# Designing a minibinder against shikimate kinase

The target is shikimate kinase from Poribacteria bacterium.

Target sequence: MLERLLKSNSNIVLVGFMGTGKTSIGKRLSSHLRMRYIDTDNVIERDSQRWISDIFAQDGEEAFRDLETEAVIKVSKLRNHVISTGGGVVLRDNNISILKEYGIVFCLTATPEEIFRRIGHQTHRPLLRTDDPMETIRNMLDSRAPFYAKADFMVDTTDKSFGDVISHIKGIYNNTISS

Starting binder sequence: MSKIDKELSKTLIEYAKEALEAKKKSPEELREARKDLNMFHKLVFGDGLYSKMTEEDLQEYKDIIKEIN

Predicted complex (target, then binder):
């Protein structure tokens, strides 16, 4: 009974590359499941009272990664939350292990072509200034693939509506907490 | 430093310079340019670019960020 109550309050943790819809899917999913929503990058900025870009510029990357792990520790203790993660969270194995303690980690994926298409339609957020944006996306996804493989589940968002993705995650989540 | 890392460094600095120029025009233009900068910054530094940038490029980026603020 206690183990079931703990499982039924498990967090949903979202990792994945830009253009996979972590924020949009995360907010909609939290509303559908009547969970709270939290973003590790927002926790870092709120707790430090600093922009992440300022932390990097003033204190450097390792100092930022330590604050990122502190945010991960803090949010991992929550229950019944959808937790969206910053891009660097997966780079430390310890972060993923901590998040798995009371959460189920979903990696949102898409093909490089779909990511390129989605980013290309966002006039304010293009990777499109590099000489070969498709090669850039492929290289970044390839370098991240071993880290994303540590998620509990992979959810392909290619050619799917937000509703389809939410239903898929919800189905996996409900099945996992019932086991 | 890979060809891709050099391009990402250059692009990051270009976004930073554009935000600085937007600051000179209006608070609204700065806000919009800063959204693009922050998104790109999170992408590339979340992927480890910070440790791969040349000292010269990183210092240039840091100086621009300080001036925007």

All structures and outcomes described here are computed predictions, and none has been confirmed by experiment.

## The loop after helix 2

The first candidate, Y50->F, is strongly favored by the calculation and becomes the current lead. In the loop after binder helix 2, Y50 rests against target F56, G60 and E61, whereas F50 touches only F56. Removing the hydroxyl leaves a wholly nonpolar ring, which may suit this aromatic neighbor better. Farther away, binder K3 and E14 gain salt bridges to target D131 and R129, so the benefit may not be entirely local.

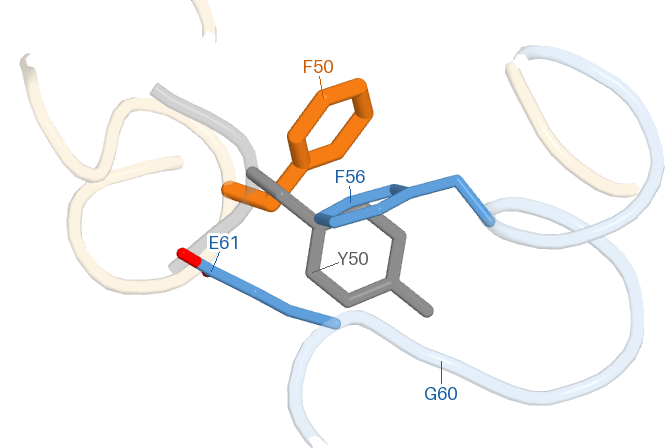
Y50->F beside target F56, G60 and E61, with the old side chain in gray, the new one in orange and target residues in blue. Only one of the repeated predictions is pictured each time, with dashes for its possible hydrogen bonds; the text follows the consensus of the predictions, so the two can differ.

## The contact faces of helices 1 and 2

K42->T, in helix 2, is predicted to weaken binding and is not kept. The binder's lysine lies along target D41 and I52 and forms a salt bridge with E45. Threonine, short and uncharged, only grazes target D41, G87 and G88. This acidic patch appears to call for both reach and positive charge.

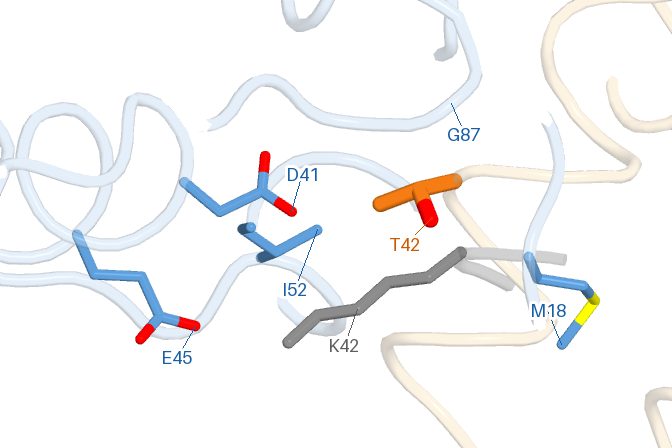
K42->T among target M18, D41, E45, I52 and G87.

The helix 1 substitution L8->Y is disfavored by the calculation, so leucine stays. L8 touches target T130, while the tyrosine meets T136 and M140 instead. Nearby, binder I4 loses contact with target E135 and T136, and binder E7 no longer rests against target D131. The larger ring may make its own contacts at the expense of its neighbors.

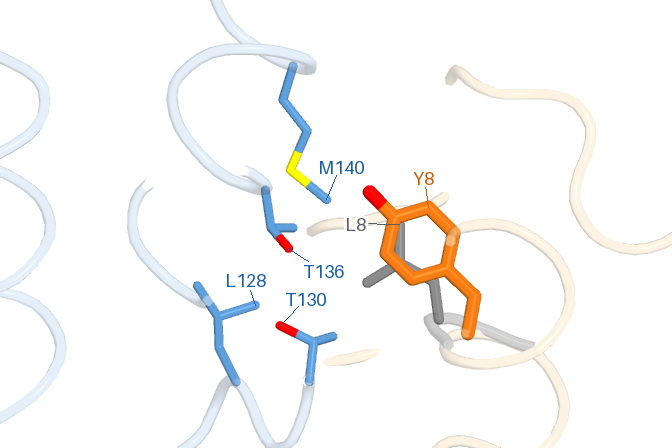
L8->Y with target L128, T130, T136 and M140.

With F40->Y, in helix 2, predicted binding is essentially unchanged, and the current lead keeps phenylalanine. Either ring sits against target L127. The added hydroxyl seems to be accommodated without finding a useful partner.

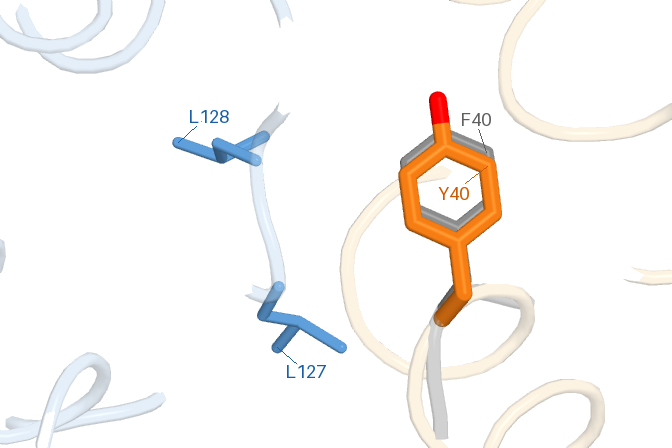
F40->Y next to target L127 and L128.

The next candidate, R34->I + F40->H, is predicted to weaken binding greatly, and neither helix 2 substitution is retained. Isoleucine preserves the arginine's contact with target W51 but cannot replace its salt bridge to D54. Histidine trades nonpolar contact with target L127 for a hydrogen bond to that residue's backbone. Losing either the charge pair or the hydrophobic contact could be costly, and this candidate cannot separate the two.

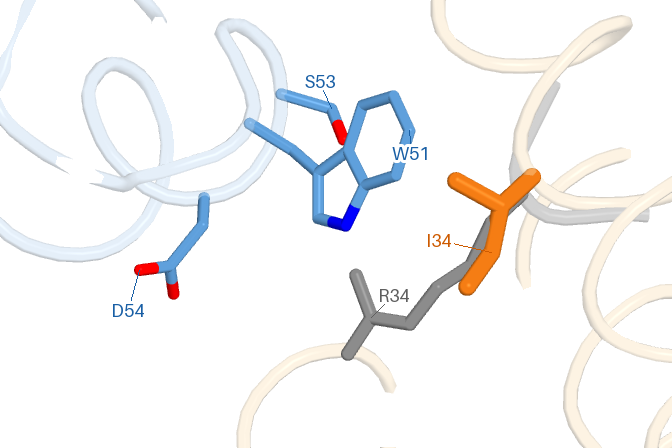
R34->I near target W51, S53 and D54.

## The ends of helix 2 and the adjoining loop

R34->S + S51->R is disfavored relative to the current lead and is set aside. Serine at binder position 34 has no stable contact with the target, giving up both W51 and D54. In the loop, binder S51 only brushes target E61, whereas R51 forms salt bridges with E61 and E62 but also approaches the positive target R65. The new attractions may be outweighed by that repulsion, by the losses at position 34, or by both.

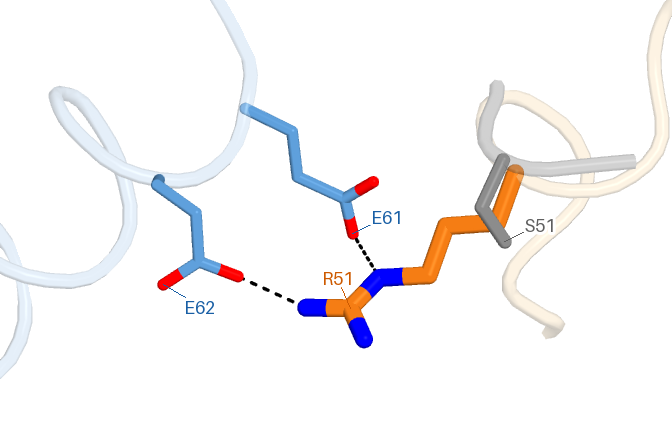
S51->R alongside target E61 and E62.

F45->G + D47->Y is predicted to strengthen binding greatly, and both substitutions join F50 in the current lead. Near the end of helix 2, binder F45 contacts target I52, F56 and F64. Glycine gives these up while keeping the backbone hydrogen bond to target R65. At binder position 47, tyrosine maintains contact with target M140 but loses the aspartate's hydrogen bond to S143 and salt bridge to R144.

These local losses do not explain the improvement. One possibility is that the helix settles differently, since binder L8, N38 and F50 gain contacts with target T136, S53 and E61, respectively. Neither substitution is tested alone, so the credit belongs to the pair.

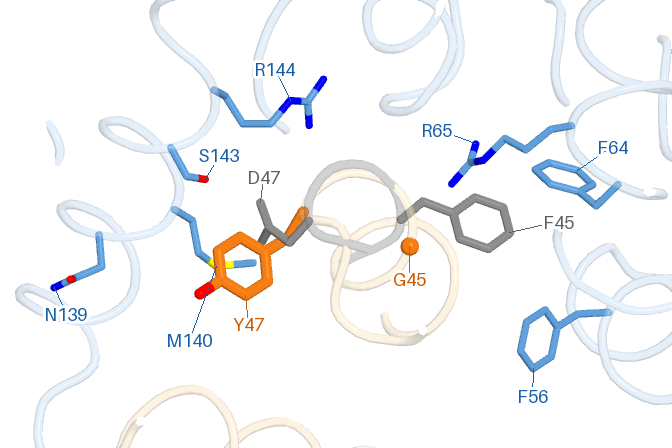
F45->G + D47->Y with target F56, F64, R65, N139, M140, S143 and R144.

## Helix 1 against target R129 to N139

For E14->D, the calculation predicts weaker binding, and glutamate is retained. Binder E14 forms a salt bridge with target R129, which the aspartate hardly reaches. The charge is the same, but the side chain is a methylene shorter. The likely lesson is that a complementary charge must also be held at a suitable distance.

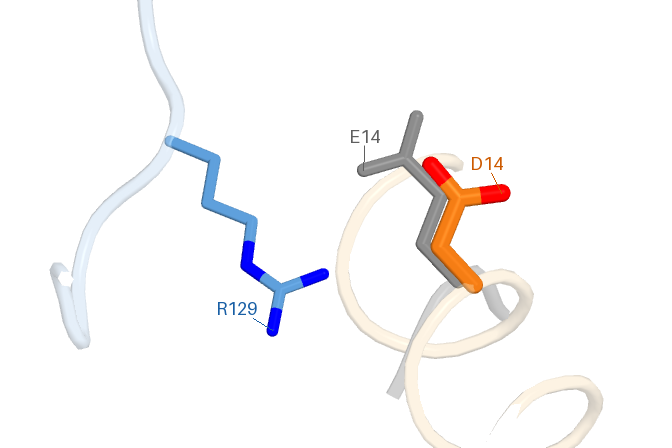
E14->D opposite target R129.

I4->T, near the start of helix 1, is disfavored by the calculation and is not carried forward. The isoleucine lies against target E135, T136 and N139, while threonine offers just a hydrogen bond to N139. Even polar target residues have carbon atoms that a side chain can cover, and here that broader contact seems more valuable than a hydrogen bond that must compete with water.

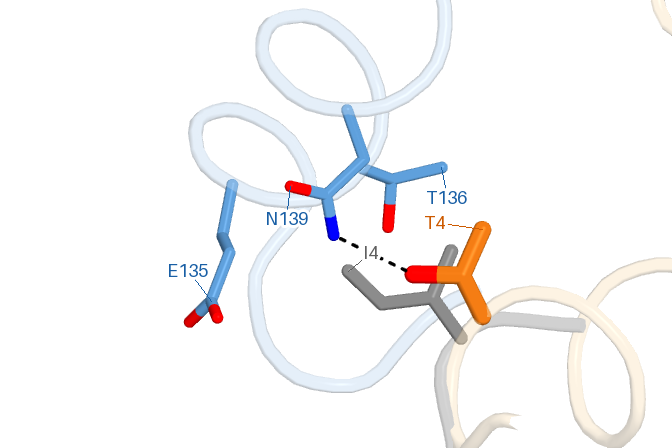
I4->T beside target E135, T136 and N139.

## The middle of helix 2

The candidate N38->I + L43->F is expected to weaken binding, so the current lead stands. Binder N38 touches target W51 and hydrogen bonds to the side chains of E45 and S53 and the backbone of I52 and S53. Isoleucine keeps only the W51 contact. At binder position 43, phenylalanine retains the leucine's target partners F17, M18 and M140 and adds I119 and L128. Plausibly the extra hydrophobic contact cannot repay the lost polar network, although the larger ring could itself be a burden.

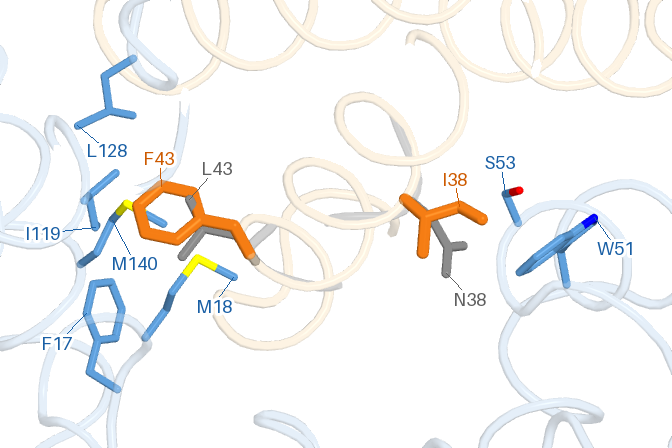
N38->I + L43->F among target F17, M18, W51, S53, I119, L128 and M140.

H41->A is favored by the calculation, and this candidate becomes the current lead. The binder's histidine touches target I52, S53 and F56, whereas alanine reaches only S53. Meanwhile, binder L37 gains contact with target S53, and binder S51 forms hydrogen bonds with target E61. Alanine is small and well suited to a helix, and it may let its neighbors seat more comfortably, even though binder L58 and Y61 lose contact with target F56.

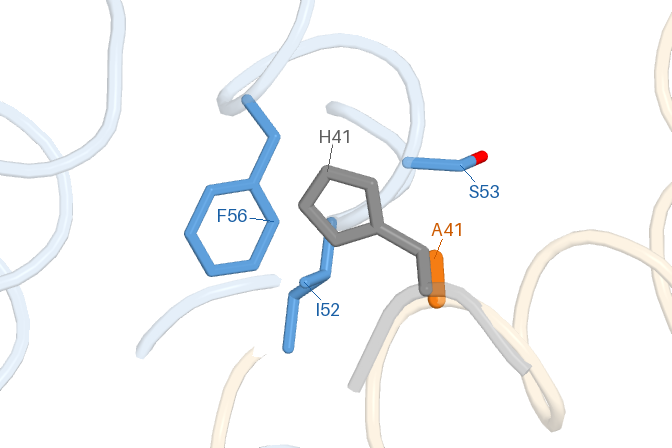
H41->A next to target I52, S53 and F56.

## Positions facing target N139, L127 and D54

I4->R + Y15->F, both in helix 1, makes no appreciable difference to predicted binding and is not adopted. Arginine loses contact with target E135 but still lies against T136 and N139, perhaps because its long carbon chain can stand in for isoleucine as threonine cannot. Phenylalanine gives up the tyrosine's hydrogen bonds to the backbone of target P126 and L127, but rests against L127 and remains on R129. Each substitution may be tolerated, or their effects may cancel.

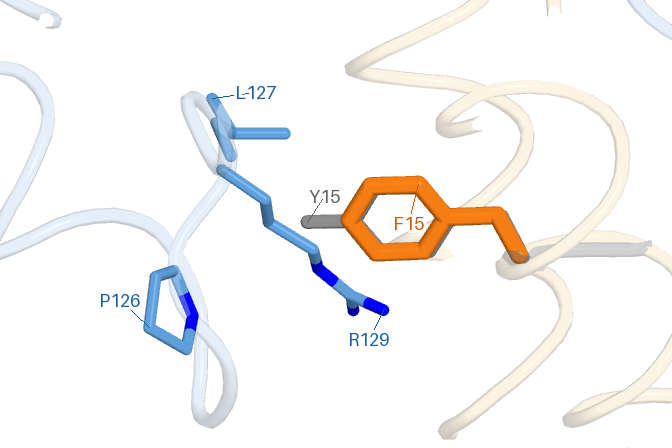
Y15->F with target P126, L127 and R129.

The helix 2 substitution L37->Y is strongly disfavored by the calculation, and leucine remains. Both side chains touch target S53, and tyrosine adds a hydrogen bond to D54. Elsewhere, binder Y15 and K62 lose hydrogen bonds to the backbone of target P126 and A57. The bulky ring may shift the binder, although the contacts do not fully account for so large an effect.

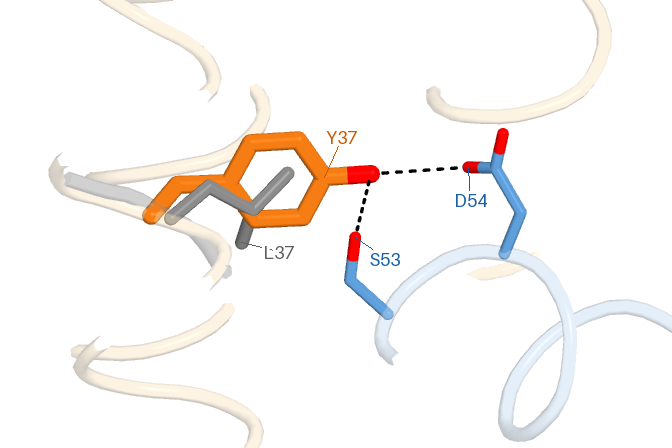
L37->Y beside target S53 and D54.

R34->H + L43->I, also in helix 2, is neither favored nor disfavored, leaving the current lead in place. Histidine stays against target W51 and replaces the salt bridge to D54 with a hydrogen bond. Isoleucine keeps target M18 and L127 but loses F17 and M140. Compared with the isoleucine and serine candidates at binder position 34, this suggests that some polar link to target D54 is useful, though each of these candidates includes a second substitution.

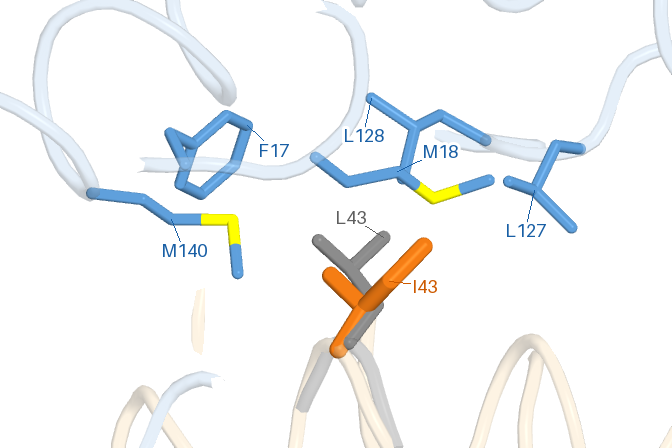
L43->I among target F17, M18, L127, L128 and M140.

F40->V leaves predicted binding about where it is, and the substitution is not kept. Valine touches target L127 just as phenylalanine does. Together with the tyrosine result, this implies that nonpolar contact is enough at binder position 40 and that an aromatic ring is optional.

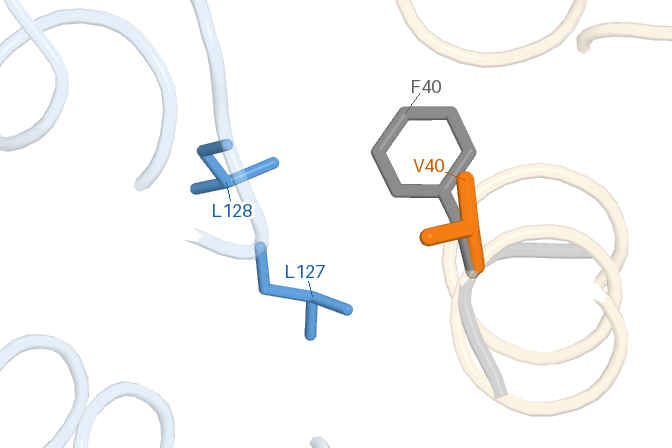
F40->V next to target L127 and L128.

## The interface as a whole

The best design overall carries H41->A + F45->G + D47->Y + Y50->F. The calculation strongly favors it over the starting binder and predicts its interface with confidence.

Final binder sequence: MSKIDKELSKTLIEYAKEALEAKKKSPEELREARKDLNMFAKLVGGYGLFSKMTEEDLQEYKDIIKEIN

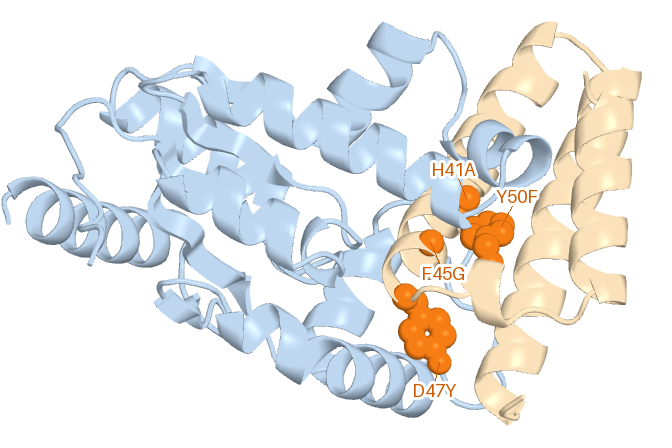
The final complex, with the target in pale blue, the binder in pale orange and the side chains that differ from the start as orange spheres.

On binder helix 1, the predictions favor a side chain at position 4 with enough carbon surface to cover target T136 and N139, leucine over tyrosine at position 8, and a glutamate at position 14 that reaches target R129.

On binder helix 2, they favor a long, positive K42 facing target E45. Paired substitutions suggest, less firmly, keeping the hydrogen bonds of binder N38 and a polar partner for target D54 at position 34. Binder positions 40 and 43 suit hydrophobic side chains against the patch around target L127 and M18, with some latitude in shape. The calculation also prefers a small alanine at binder position 41, glycine at 45 together with tyrosine at 47, and phenylalanine at loop position 50 against target F56.

The predictions argue against shortening the salt-bridging side chains at binder positions 14 and 42, placing threonine at 4, or introducing a bulky tyrosine at 8 or especially 37, even where the new residue gains a contact of its own.